Student: The target is a cyclic nucleotide-binding domain-containing protein from Azospirillaceae.

Target sequence: MAEGILNRKFVPAGKQLFLTGDRGEHMYLVQSGRIRIWRGEPEHPVVLAEVGPNCLFGEMALIDEGTRSACAHAVEDTTLIVISGEKVRQRLADADPFVASIVRILARNLRAANDHLEGLMGQVLAVSAIKAREIAPNEDVKTLSSGAAEE

Starting minibinder: MDEIIKKLEGMSIEELMREALNILIKNAEDEEEKKVFEELRKKVSEGEFEGKYKELKVIATLLLHVVLAIILDNPELRKANVAQVIKVVKN

Here is the predicted structure of the unmutated complex.
Amino acid sequence: MAEGILNRKFVPAGKQLFLTGDRGEHMYLVQSGRIRIWRGEPEHPVVLAEVGPNCLFGEMALIDEGTRSACAHAVEDTTLIVISGEKVRQRLADADPFVASIVRILARNLRAANDHLEGLMGQVLAVSAIKAREIAPNEDVKTLSSGAAEE
Amino acid sequence: MDEIIKKLEGMSIEELMREALNILIKNAEDEEEKKVFEELRKKVSEGEFEGKYKELKVIATLLLHVVLAIILDNPELRKANVAQVIKVVKN
Repeated sequence: MAEGILNRKFVPAGKQLFLTGDRGEHMYLVQSGRIRIWRGEPEHPVVLAEVGPNCLFGEMALIDEGTRSACAHAVEDTTLIVISGEKVRQRLADADPFVASIVRILARNLRAANDHLEGLMGQVLAVSAIKAREIAPNEDVKTLSSGAAEE
Repeated sequence: MDEIIKKLEGMSIEELMREALNILIKNAEDEEEKKVFEELRKKVSEGEFEGKYKELKVIATLLLHVVLAIILDNPELRKANVAQVIKVVKN
């Protein structure tokens, strides 16, 4: 009965949690630490979000019945609460169809927005050697707020 | 049902956010939470986030997570994500 899916997972700093293309079997809540969601080439990553404590990530592959649309790695030692993908899919199937549709379609649009961002950054990197010096390593790409609602 | 889904599929992120906020206002646990969601819905409708691509994405993601937390019947997850929405609205 107190079977909240409370499996905990530790991810050491620098370790990848999942890669683009992996099948999405779980989503996660950050208990402590920080996860970076990114896409593209390791040498020129496009940072989509940084996710801190009490923030959710990994849900889009579960909602959209697809594969991971980005890579996730720990920026620092991170502890995650693992939320079962099977339970998420079951709850979506049992939910009010209108509400479930909003969740699925909004997630699809957010995934498309991330795809668009990656495409623009790829074009910028391909076109301009001069701008390569202006694109510092991605430590400054962290936005005023993260996708996981830090800040 | 198919016609409702087609309408939703034609919506912008802002329009979907308003639909999500309608759900959240109906499911608000107290008056303070309801007022925060109503204020955010007003900001979205008034175009406050036009041209603010990264901010729009962050907020839409937060709303998705609150609705998902309701579907999952997870009060702690819901409370955490609502707190993040409150921070955004009050800043």

All structures and binding effects here come from computation rather than measurement.

In the first round, what happens with binder substitutions I to V at position 23, K to L at 57 and V to T at 58?

Tutor: Binding is expected to stay about the same, so the parent sequence stands. Binder L57 trades hydrogen bonds to target N114 and the L48 backbone for packing against L110, A113 and L117. The smaller V23 loses target F98 and I102, possibly offsetting a gain.

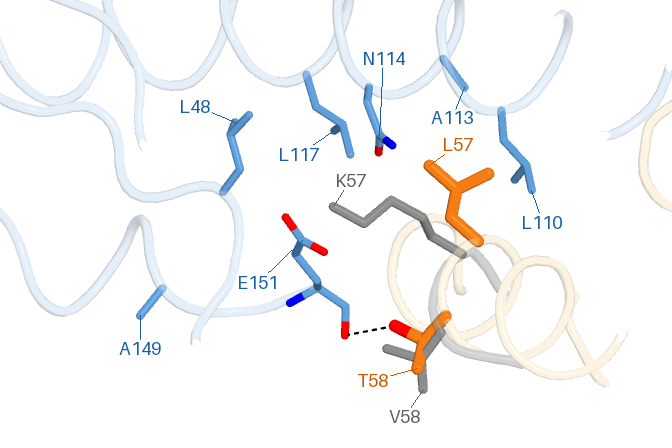
K to L at 57 and V to T at 58 near target L110, A113 and N114, with old side chains gray, new ones orange and target residues blue. Here and below, any dashes link polar atoms that lie close in one sampled model; the discussion ignores those that don't recur across predictions.

Student: What about H to K at position 65, L to V at 77 and Q to F at 84?

Tutor: That is expected to be a weaker binder. Binder H65 rests against target L56 and E59 and hydrogen-bonds to E59, whereas lysine only bonds to the L56 backbone. V77 keeps its partners, so position 65 is the likelier cause.

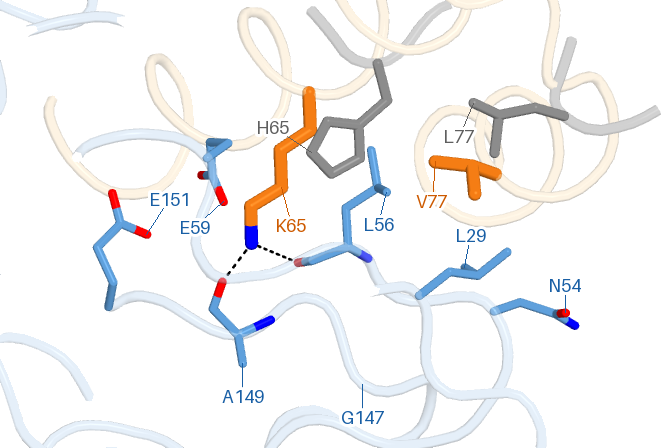
H to K at 65 and L to V at 77, with target L29, L56 and E59.

Student: And M to Y at position 1, A to F at 60 and L to I at 64?

Tutor: Expect a far weaker binder. Binder F60 reaches target N109 as well as L110, while I64 shifts from target V103 toward L106 and L110. Binder E9, I13 and L16 lose contacts along that same helix, suggesting that added bulk or branching disturbs the fit.

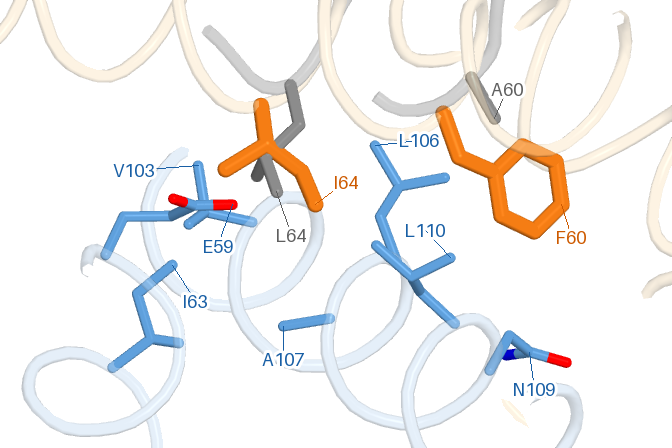
L to I at 64 and A to F at 60, with target V103, N109 and L110.

Student: How about E to Q at position 9, A to I at 20 and K to N at 54?

Tutor: Predicted binding is essentially unchanged, and the parent sequence stays. Binder Q9 gives up the salt bridge to target R108, while I20 settles against target I102. These effects may cancel.

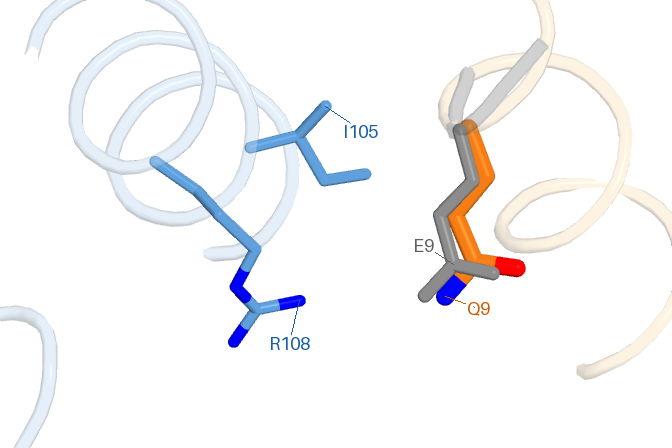
E to Q at 9, beside target I105 and R108.

Student: What follows from L to D at position 72, L to W at 77 and N to M at 81?

Tutor: A weaker binder is expected. Binder D72 forms a salt bridge with target K87 but abandons V88 and R91. W77 and M81 both find new partners, so putting a charge in place of hydrophobic packing may be the cost.

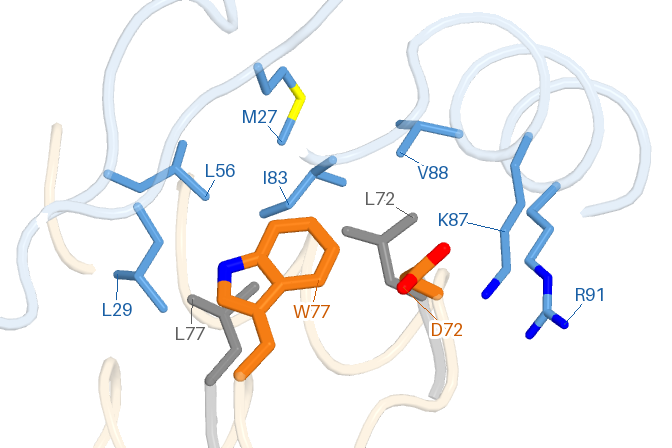
L to W at 77 and L to D at 72, with target I83, K87, V88 and R91.

Student: And I to P at position 13, E to N at 48 and K to A at 57?

Tutor: This is expected to bind more weakly. Binder P13 loses target N109, and A57 drops lysine's hydrogen bonds, apparently being too short to replace them with packing.

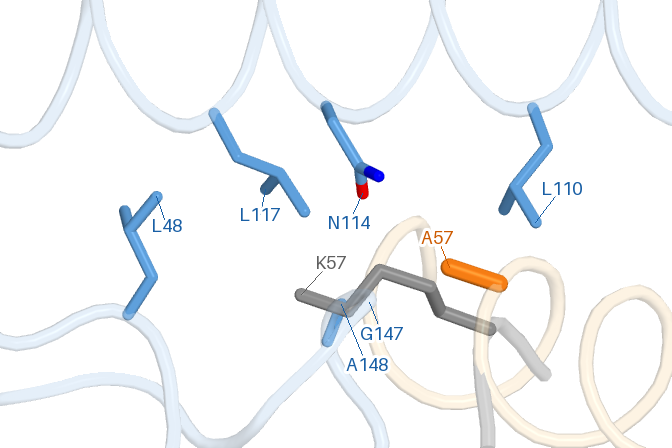
K to A at 57, near target L48, L110 and N114.

Student: What of I to F at position 4, L to R at 16 and Q to L at 84?

Tutor: The prediction is a weaker binder, with a shifted pose. Binder R16 hydrogen-bonds to target N109 but leaves L106. A charged group probably suits this greasy helix face poorly.

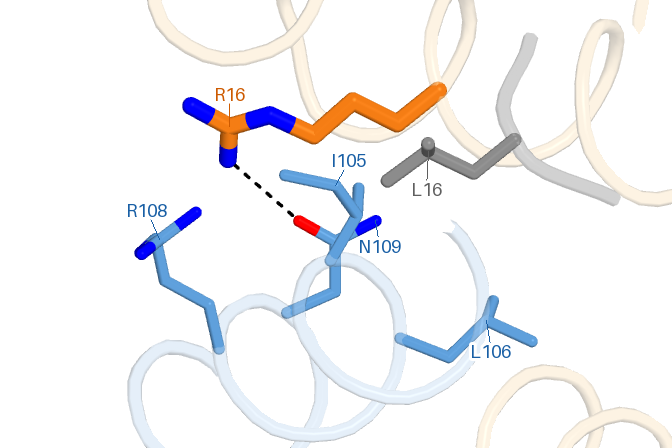
L to R at 16, with target I105, L106 and N109.

Student: How about E to I at position 76, L to I at 77 and A to K at 83?

Tutor: This is expected to be a stronger binder, and it becomes the parent sequence. Binder E76 has no stable partner, but isoleucine there meets target L6. I77 keeps target L56 and exchanges L29 for I83, while binder A80 picks up L29. K83 only grazes target N54. The wider hydrophobic patch plausibly helps, though no substitution is tested alone.

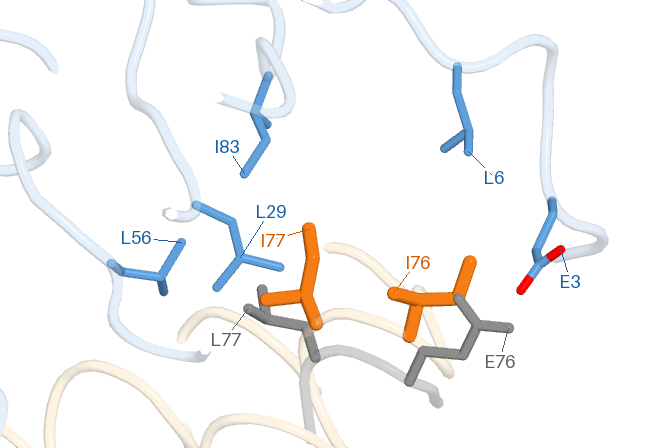
L to I at 77 and E to I at 76, with target L6, L29, L56 and I83.

Student: What happens with E to R at position 19, D to E at 73 and A to F at 80?

Tutor: Expected binding is weaker than for the new parent sequence. Binder R19 loses target F98, and F80 swaps target L29 for C55, perhaps being too large for alanine's spot. A salt bridge from E73 to target R91 apparently cannot compensate.

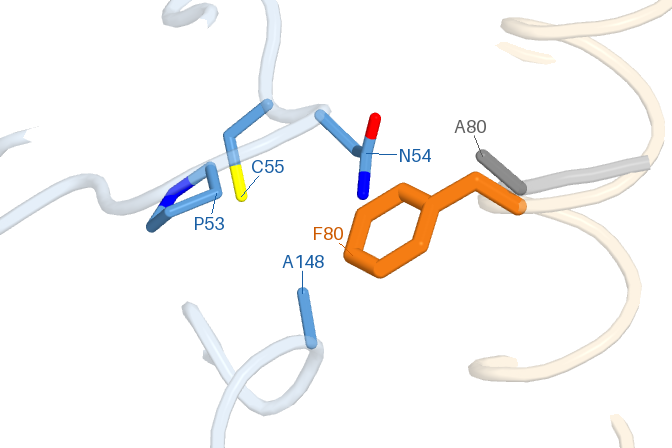
A to F at 80 near target N54 and C55, with the old binder overlaid on the new pose.

Student: And L to F at position 16, K to E at 57 and Q to F at 84?

Tutor: This round is expected to give a much weaker binder. The pose moves, binder F16 trades target L106 for I102, and E57 touches target L110 without lysine's hydrogen bonds. Binder E9 also loses its salt bridge. The ring at 16 and the reversed charge could both contribute.

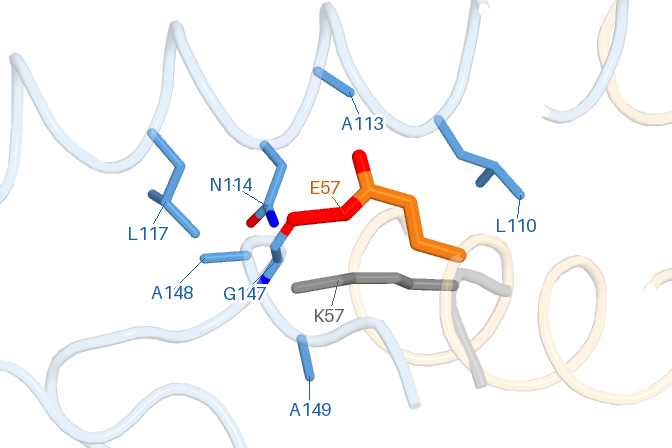
K to E at 57, with target L110, A113 and N114.

Student: What about I to F at position 4, L to M at 16 and Y to F at 53?

Tutor: It comes out as a weaker predicted binder, which the contacts don't explain. Binder F4 retains target F98, M16 adds target I102, and F53 gains target A113, H116 and L117.

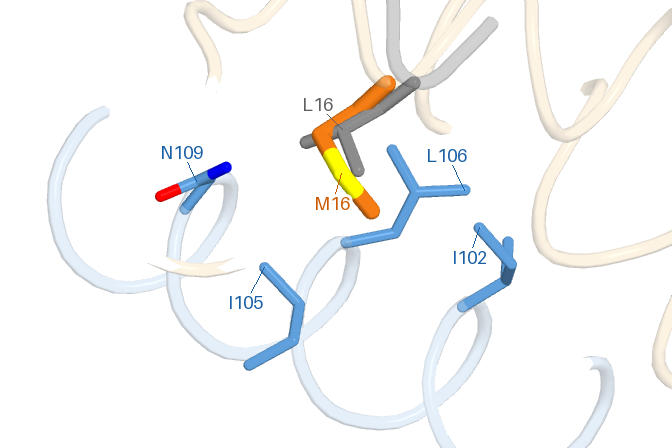
L to M at 16, with target I102, I105 and L106.

Student: And I to N at position 5, L to R at 64 and P to Y at 75?

Tutor: A far weaker binder is expected. Binder L64 nestles among target I63, V103, L106 and A107. Arginine loses I63 and pairs with target E59, but burying its charge probably costs more than that salt bridge, or N5's new hydrogen bond to target S101, returns.

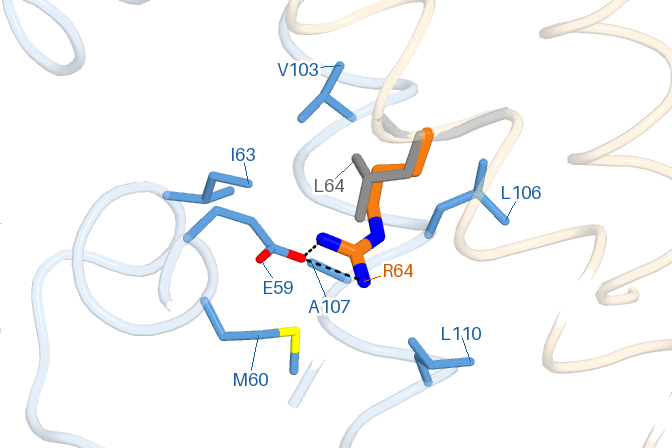
L to R at 64, among target E59, I63, V103 and A107.

Student: What comes of K to Y at position 54, L to V at 72 and A to Y at 80?

Tutor: Binding is predicted to weaken. The shorter binder V72 holds target V88 but no longer reaches R91. Y80, like phenylalanine there, loses target L29. Either loss could matter.

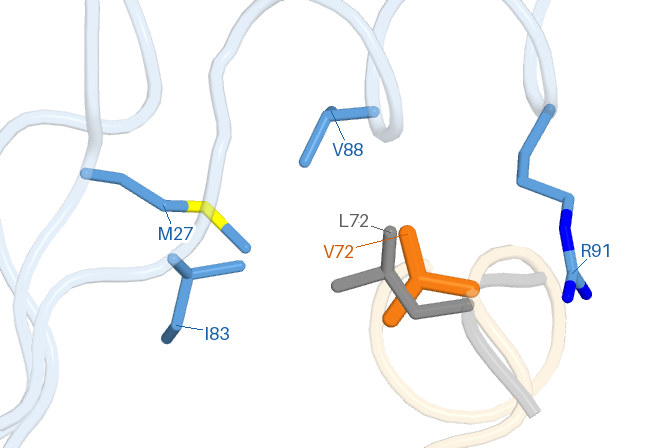
L to V at 72, beside target V88 and R91.

Student: How about K to L at position 57, V to S at 58 and N to A at 81?

Tutor: The result is expected to be a stronger binder and takes over as the parent sequence. Binder L57 replaces hydrogen bonds with nonpolar contact against target L110 and A113. S58 has no lasting partner, and A81 only brushes target N54 and L56. Leucine seems to suit this surface, but it also appears in the neutral first round, so the accompanying changes probably matter.

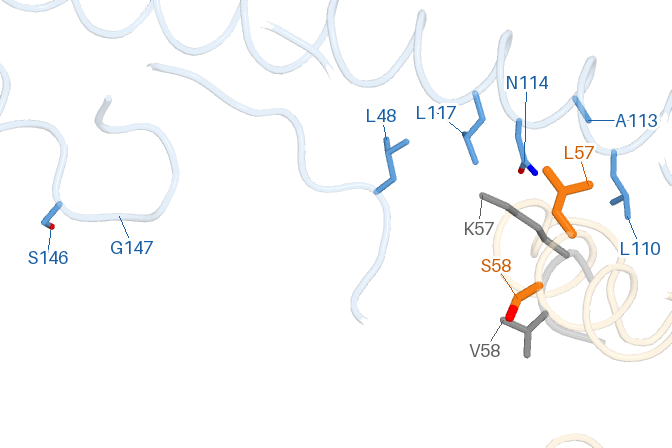
K to L at 57 and V to S at 58, with target L110, A113 and N114.

Student: And M to E at position 1, D to V at 73 and Q to F at 84?

Tutor: Expect a weaker binder. Binder M1 lies against target P97 and F98, and glutamate lets go of both, while binder L8 also loses F98. F84 keeps glutamine's partners, so uncovering that hydrophobic patch seems the likelier cause.

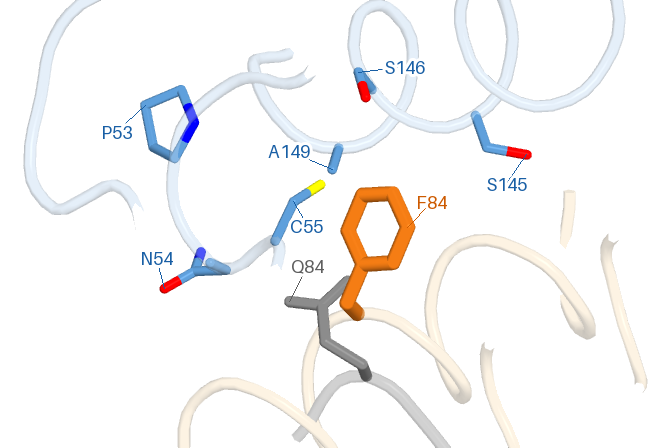
Q to F at 84, beside target N54 and C55.

Student: Which design is best overall?

Tutor: The one combining E to I at position 76, L to I at 77 and A to K at 83 with K to L at 57, V to S at 58 and N to A at 81. It is expected to be a far stronger binder than the start.

Final sequence: MDEIIKKLEGMSIEELMREALNILIKNAEDEEEKKVFEELRKKVSEGEFEGKYKELLSIATLLLHVVLAIILDNPIIRKAAVKQVIKVVKN

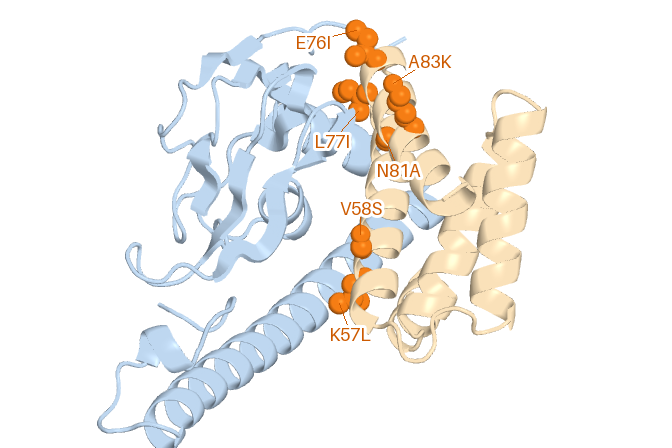
The final complex, with the target pale blue, the binder pale orange and side chains that differ from the start as orange spheres.

Student: What does this target want from a binder?

Tutor: The predictions favor well-fitted, mostly aliphatic side chains. Binder M1, I4, L8, L16, I23, L57 and L64 cover the target's hydrophobic face from P97 to A113. Binder I71 and L72 lie around target V88 and R91, while I76 and I77 reach target I5, L6, L56 and I83. Among polar contacts, binder H65 with target E59 looks worth keeping, whereas the salt bridge from binder E9 may be dispensable.

Because substitutions come in groups, individual preferences are inferences. Still, the predictions favor small residues at binder positions 60 and 80 and leucine at 16, 64 and 72. They argue against aromatic rings at 60 and 80, and against charges at 1, 16, 64 and 72, even where a new salt bridge forms.